The target was a VOC family protein from Streptomyces.

Target sequence: MSILKTYARLYADSVEQALPLLQQLTGSAEPDLRFTDGEVELVGIGDFLLFAGPPEERAKHMHASATVVVADLDDLTETLIAGGAVITEAATPAPTGRYLYARHVGGPEVEYVEWTPDLVQRIISQ

Starting nanobody (VHH), numbered sequentially along the chain: QVQLVESGGGLVQAGGSLKVSCAASGRTSSIEQTAWFRQAPGKEREFVSGINVAGLIKYADSVKGRFTISRDNTKNTVSLQMDSLKPEDTAVYYCAAAEAMSWEWGLRSKYDYWGQGTQVTVSS

This is the structural model for those sequences.
Amino acid sequence: MSILKTYARLYADSVEQALPLLQQLTGSAEPDLRFTDGEVELVGIGDFLLFAGPPEERAKHMHASATVVVADLDDLTETLIAGGAVITEAATPAPTGRYLYARHVGGPEVEYVEWTPDLVQRIISQ
Amino acid sequence: QVQLVESGGGLVQAGGSLKVSCAASGRTSSIEQTAWFRQAPGKEREFVSGINVAGLIKYADSVKGRFTISRDNTKNTVSLQMDSLKPEDTAVYYCAAAEAMSWEWGLRSKYDYWGQGTQVTVSS
């Protein structure tokens, strides 16, 4: 089990509203990840994951404190359960690979993601 | 910004094979998802297959097992190999590209760029 990247999750009405400050703060001219889920646009820049869209739609994503990319989601699951965490959403396919949600002891919920090898190469290994 | 040009369409007998290709030019590094759609006379444009930068591939149920999508990054080309063709596959085939990956592979509004299309005709 290896953590490859941790995103701080941010929420805004639009990418145009939020992205310029994130570009300035991270020193990154361009996002390294973009995808959409319905009316919500998700943008990865530096260590931020921006969720932009209508309030009702982006609110569906606000239950998690972080998004953590790991090398092996199955190994991570074993560690989480052994540590007393509860899997709240089982591993599910996504455009980037697969994801799950887990609630840690004490209540915080985290999204864990295993990217495809191609995406790891594109974003992590370059 | 991005231009897409399809090629490889033509006339083929039922049961035959044909390969269509989509060449991208311009800001091709901004493309995160590419798909094939098709439109038969009198019907709405429908999703056929797609591929994204994460390497994931999607097929419509009607073509699964008969069609194969592939990507050549050195030539900025996405191709669709079509085997066991049926008269029902007759359509104009369109290449589409998006600057974001999407859960909604088949939703036309998620694609930012479109080619002019290439005709595929399958005779009985």
């Amino acid at each position: 089990m290896s953590i490859l990247k941790t995103y701080a999750r941010l929420y805004a009405d639009s990418v145009e509203q939020a992205l310029p400050l994130l570009q300035q703060l991270t020193g990154s001219a361009e996002p390294d990840l973009r995808f959409t889920d319905g009316e919500v646009e998700l943008v990865g820049i530096g260590d931020f994951l921006l969720f932009a869209g209508p309030p009702e739609e982006r609110a569906k994503h606000m239950h998690a404190s972080a998004t953590v990319v790991v090398a092996d989601l199955d190994d991570l699951t074993e560690t989480l359960i052994a540590g007393g965490a509860v899997i709240t959403e089982a591993a599910t396919p996504a455009p980037t690979g697969r994801y799950l949600y887990a609630r840690h002891v004490g209540g915080p919920e985290v999204e864990y993601v295993e990217w495809t090898p191609d995406l790891v190469q594109r974003i992590i290994s370059q | 910004q991005v231009q897409l040009v399809e090629s490889g369409g033509g006339l083929v007998q039922a049961g035959g094979s044909l390969k269509v290709s989509c060449a991208a030019s311009g800001r091709t590094s901004s493309i995160e998802q590419t798909a094939w759609f098709r439109q038969a006379p009198g019907k709405e444009r429908e999703f056929v297959s797609g591929i994204n930068v994460a390497g994931l591939i999607k097929y419509a149920d009607s073509v699964k097992g008969r069609f194969t999508i592939s990507r050549d990054n050195t030539k900025n080309t996405v191709s669709l190999q079509m085997d066991s063709l049926k008269p029902e596959d007759t359509a104009v085939y369109y290449c589409a590209a998006a600057e974001a990956m999407s859960w909604e592979w088949g939703l036309r509004s998620k694609y930012d760029y479109w080619g002019q299309g290439t005709q595929v005709t399958v005779s009985s």

All structures and effects on binding described here were computed, not measured.

Round 1 combined E32D in CDR1 with G55T in CDR2, and the pair ranked better than the starting design. Binder E32 had lain against target R34 and hydrogen-bonded to its backbone, whereas the shorter D32 formed salt bridges with target R34 and R122. Binder G55 had only grazed target D118, but T55 packed against it and supplied a hydrogen bond. Both substitutions gave charged target residues a suitable partner, so either could account for the gain. This design became the parent.

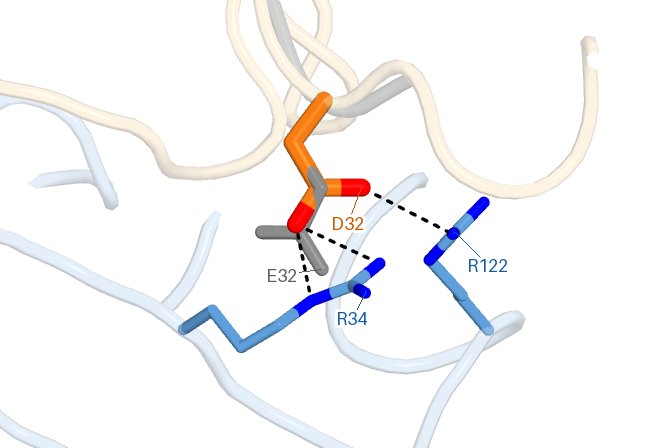
E32D beside target R34 and R122, with the old side chain in gray, the new one in orange and target residues in blue. Only one of the repeated predictions is pictured each time, with dashes for its possible hydrogen bonds; some don't hold up in repeat predictions, and the text doesn't count them.

In round 2, L56F in CDR2 and A100E in CDR3 were predicted to be severely damaging. In the parent, L56 rested on target P95, T96 and T116, and A100 on target R34 and F35. The variant could not be placed reliably on the target, so its contacts offered no explanation. A bulky ring or a larger, charged side chain may have been hard to fit at these packed sites. The parent was kept.

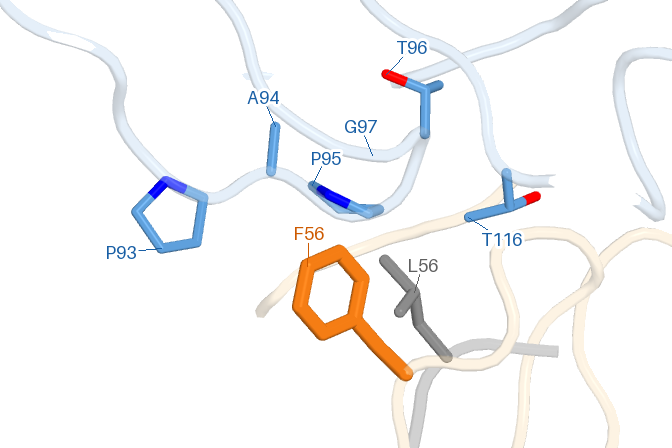
L56F with target residues P93 to G97 and T116.

Round 3 paired D32L with S102R in CDR3 and ranked far worse. Leucine still packed against target R34 but, lacking a charge, lost the salt bridges to R34 and R122. Binder R102 gave up the serine's hydrogen bond to target T36 and only brushed T36 and P95. Hydrogen bonds from binder E99 to target R34 and from binder K110 to target G38 also disappeared, suggesting a wider disturbance of CDR3. Neither substitution was kept.

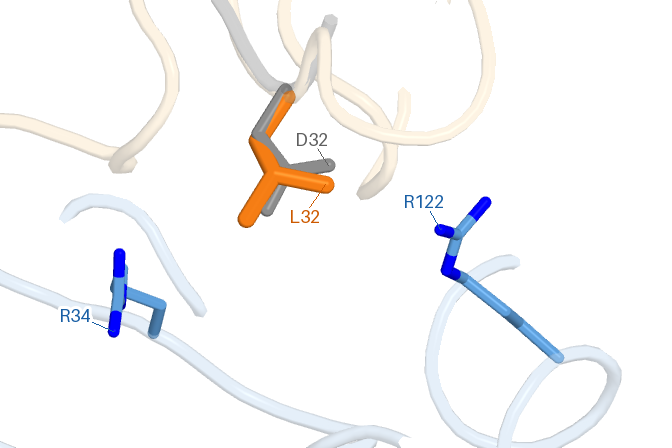
D32L next to target R34 and R122.

N52S in CDR2 and S102K, tried in round 4, were expected to reduce affinity sharply. The parent's N52 hydrogen-bonded to the backbone of target P95, and its S102 to target T36. No dependable binding arrangement emerged for the variant. Serine may have been too short to reach P95, or lysine too long for its site, but the effects could not be separated. The parent stood.

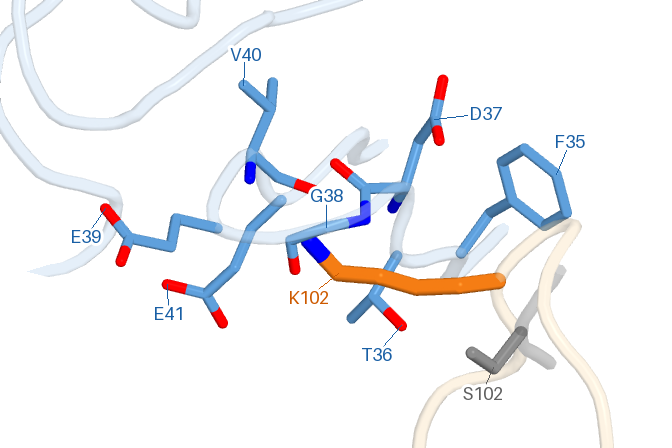
S102K laid onto the parent's pose, with target residues F35 to E41.

Round 5 introduced S30R in CDR1 and S102G, which together were expected to enhance affinity. Binder S30 had hardly met target R34, while the long, positive R30 reached target E30 and formed a salt bridge. G102 lost the side-chain hydrogen bond to target T36, yet neighboring binder M101 gained a backbone hydrogen bond to T36 and packed against target L119. Glycine may have let the loop settle closer, although its contribution was not isolated. Both substitutions passed into the new parent.

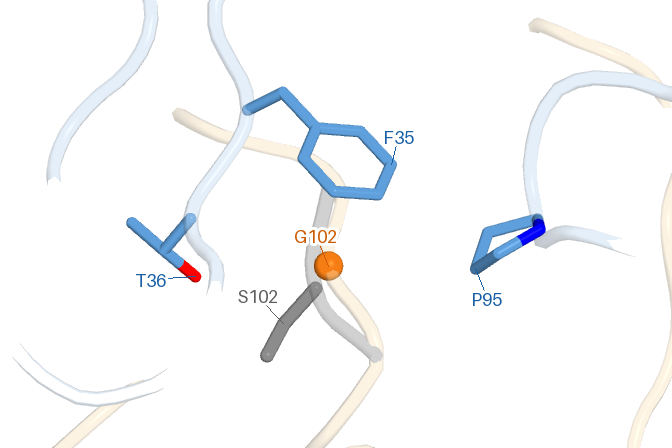
S102G alongside target F35, T36 and P95.

L56I alone, in round 6, was predicted to be advantageous. Leucine and isoleucine both packed against target P95 and T116, so the contacts did not explain the gain. Isoleucine is equally hydrophobic but branches closer to the backbone, which may have fitted this target loop better or steadied CDR2. The I56 design became the parent.

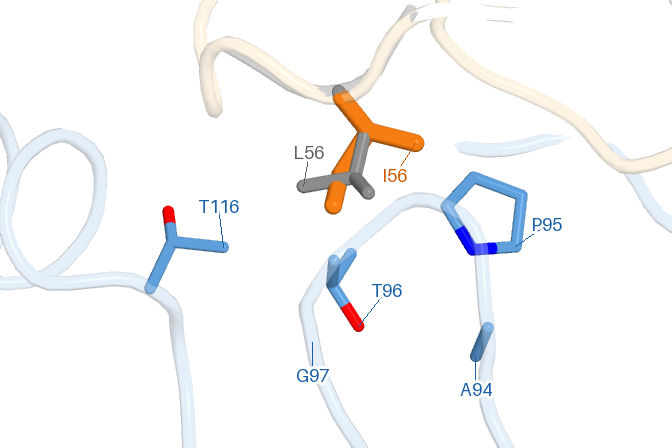
L56I with target residues A94 to G97 and T116.

Round 7 made A54G and I56N in CDR2, and the variant ranked far below the parent. Binder A54 had nestled against target T96, T116 and L119, with a backbone hydrogen bond to T116, while I56 covered P95 and T116. The modelled complex was too uncertain to read new contacts from. Removing a methyl group and making its neighbor polar plausibly stripped this patch of its nonpolar packing. Both substitutions were dropped.

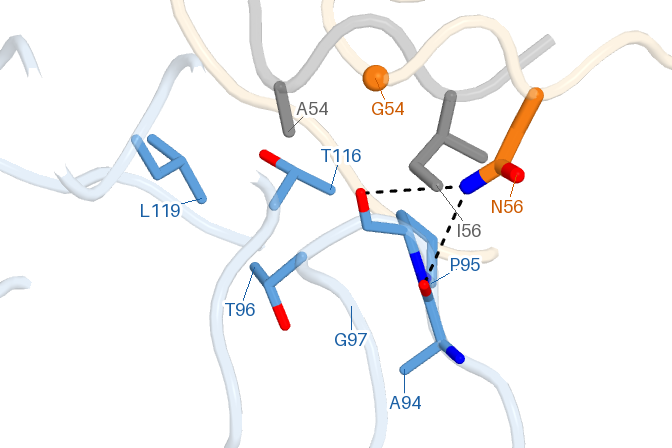
A54G and I56N with target residues A94 to G97, T116 and L119.

For round 8, R30Y and E99R left the ranking essentially unchanged. Tyrosine lost the salt bridge to target E30 and only skimmed target R34, while binder S29 gained a backbone hydrogen bond to R34. In CDR3, position 99 kept its own backbone hydrogen bond to R34 despite the charge reversal, as such a bond needs no particular side chain. The E30 salt bridge therefore looked dispensable, unless other changes offset its loss. The parent was retained.

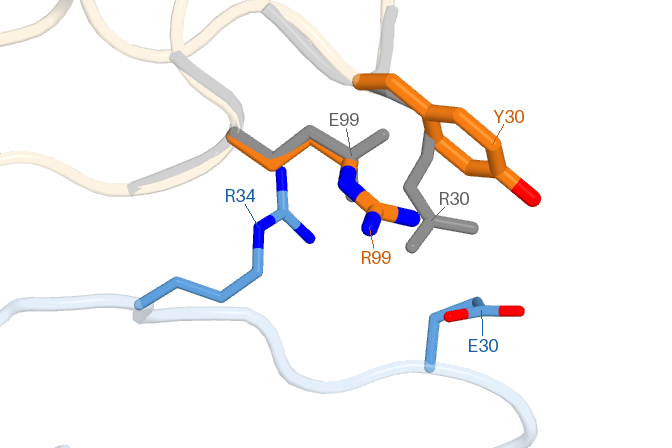
R30Y and E99R near target E30 and R34.

S29D in CDR1 and E99N were predicted to be tolerated in round 9, with no clear gain or loss. Like the serine, D29 made only glancing contact with target R34 and R122, and its negative charge produced no salt bridge. Binder N99 preserved the backbone hydrogen bond to R34, again suggesting that the main chain mattered most at this position. The parent did not change.

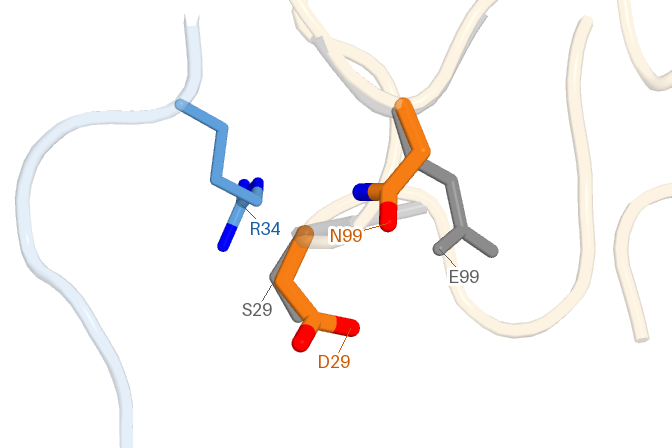
E99N and S29D with target R34.

Round 10 restored starting residues through T55G and G102S, and ranked worse. Without the threonine side chain, binder position 55 lost its hydrogen bond and packing with target D118. S102 regained its hydrogen bond to target T36, and binder W103 picked up contact with target P93, but binder M101 lost the backbone hydrogen bond to T36 acquired in round 5. The recovered contacts apparently did not make up for the losses, though neither reversion could be blamed alone. The parent kept T55 and G102.

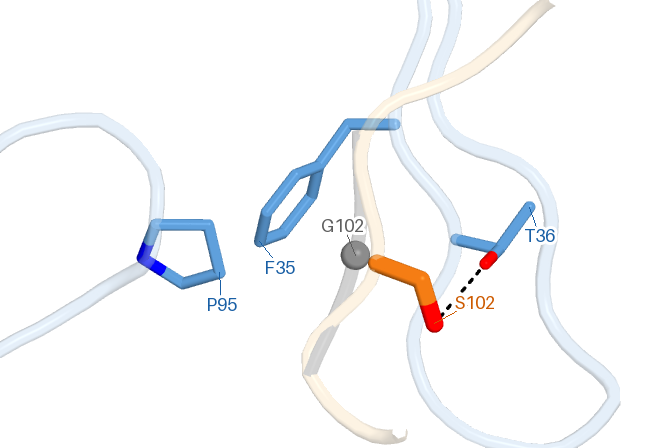
G102S beside target F35, T36 and P95.

In round 11, D32E with T55G was expected to reduce affinity. The longer glutamate returned to lying against target R34 and hydrogen-bonding to its backbone, without the salt bridges to R34 and R122. G55 again left target D118 almost unattended. Undoing the round 1 pair thus confirmed its predicted value in a later parent, and the contacts suggested that the reach of the acid mattered as well as its charge. The variant was set aside.

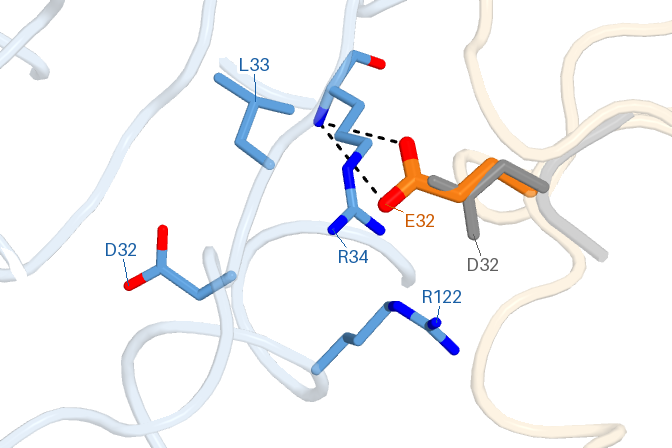
D32E on the binder, with target residues D32, L33, R34 and R122.

Round 12 tested M101L and W103Y in CDR3, a combination predicted to be damaging. L101 preserved the backbone hydrogen bonds with target R34 and T36 and the packing on F35, but lacked methionine's reach to T96 and L119. Y103 still lay against target F35, D37, A94 and P95, but lost tryptophan's contact with Y99. Binder E104 lost both a hydrogen bond to target G38 and an unfavorable approach to target D37, while binder S29 gained a backbone hydrogen bond to target R122. The shorter chain and smaller ring probably filled the surface less completely, and the parent was kept.

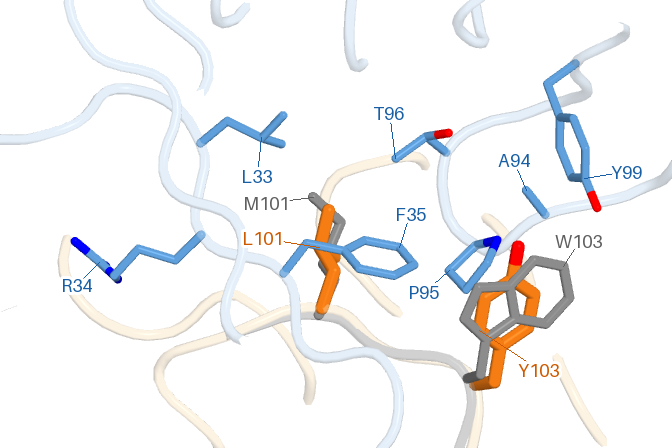
W103Y and M101L with target L33, R34, F35, A94, P95, T96 and Y99.

With D32G and G102R in round 13, the design ranked much worse. Binder G32 had no lasting contact in place of the salt bridges to target R34 and R122. R102 packed on target T36, but binder M101 lost a backbone hydrogen bond to T36 and its contact with L119. Binder E99 traded its backbone hydrogen bond to R34 for a salt bridge, and binder S29 gained a backbone hydrogen bond to R122, evidently without compensating. As in rounds 3 and 4, a long basic residue at 102 accompanied a large drop, but always alongside another substitution. The parent remained.

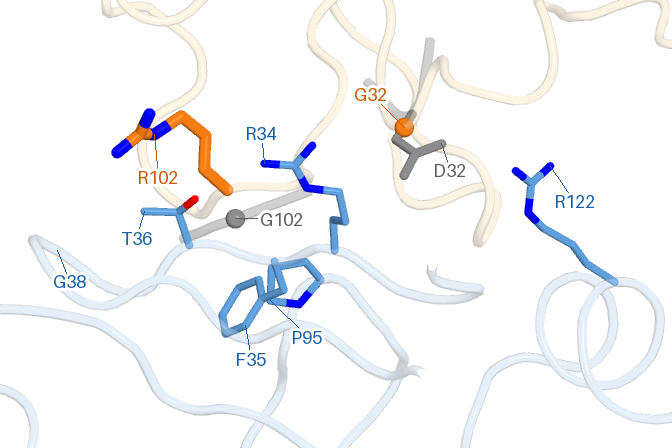
G102R and D32G with target R34, F35, T36, G38, P95 and R122.

Round 14 made W103R by itself, and a large reduction in affinity was predicted. The tryptophan had spread across target F35, D37, A94, P95 and Y99, whereas arginine held no consistent contact, even with acidic D37 available. Binder M101 also lost its packing on target L119. This single substitution was the clearest evidence that the largely nonpolar patch favored a broad aromatic ring over a flexible, charged chain. The parent kept W103.

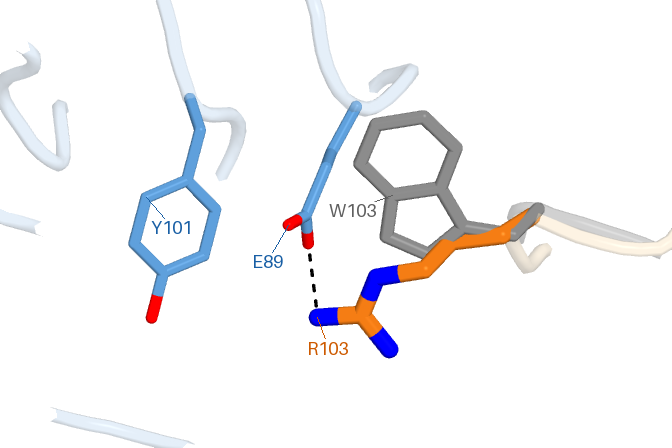
W103R with the parent laid onto the variant's pose, showing target E89 and Y101.

S29N, in round 15, ranked about level with the parent. Asparagine, like serine, stayed at the fringe of target R34 and R122, and its amide added no hydrogen bond to either. It was not carried forward.

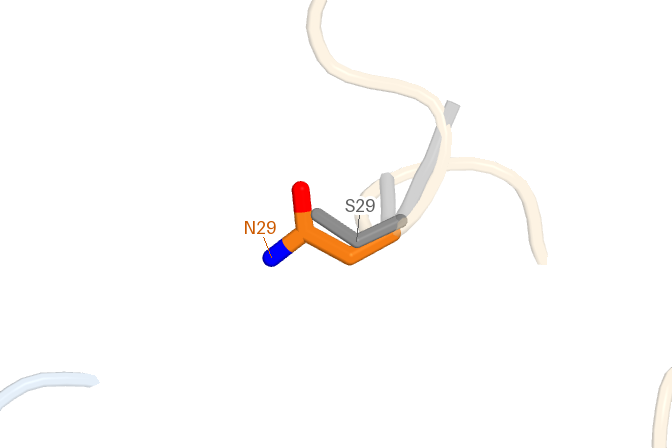
S29N, with no target residue near enough to be drawn.

In round 16, S29T was predicted to be neutral. Threonine added a methyl group but still only grazed target R34 and R122. Together with the aspartate and asparagine variants, this suggested that binder position 29 lay too far out for small polar side chains to matter. The parent kept its serine.

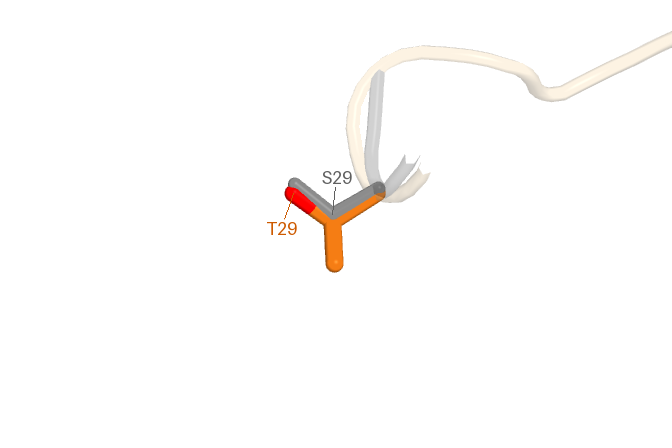
S29T, with no target residue within drawing distance.

The best design overall was the parent from round 6, carrying S30R, E32D, G55T, L56I and S102G. It ranked far better than the starting nanobody, and its interface was predicted with confidence.

Final sequence: QVQLVESGGGLVQAGGSLKVSCAASGRTSRIDQTAWFRQAPGKEREFVSGINVATIIKYADSVKGRFTISRDNTKNTVSLQMDSLKPEDTAVYYCAAAEAMGWEWGLRSKYDYWGQGTQVTVSS

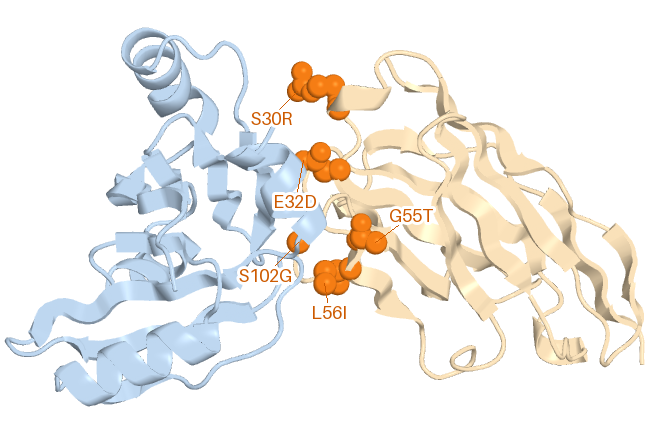
The whole final complex, with the target in pale blue, the binder in pale orange and side chains that differ from the start as orange spheres.

Against this target, the predictions favored a CDR3 that paired its backbone with the target strand at R34 and T36 and covered the neighboring nonpolar surface. That meant a large aromatic residue, W103, over target F35, P95 and Y99, and a long hydrophobic one, M101, reaching T96 and L119. Small residues flanked M101, with A100 on one side and glycine in the best design at 102. In CDR1, the predictions favored a short acid, D32, between target R34 and R122. In CDR2 they favored N52 bonding to the backbone of target P95, compact nonpolar A54 and I56 around T116, and the hydroxyl of T55 facing D118. Binder positions 29, 30 and 99 appeared more permissive.

The predictions argued most directly against arginine at binder position 103. They also disfavored designs with long basic residues at 102, a longer acid or an uncharged residue at 32, phenylalanine or asparagine at 56, glutamate at 100, serine at 52, glycine at 54 or 55, or leucine at 101 with tyrosine at 103. Those substitutions were tested only in pairs, so their individual costs remained uncertain.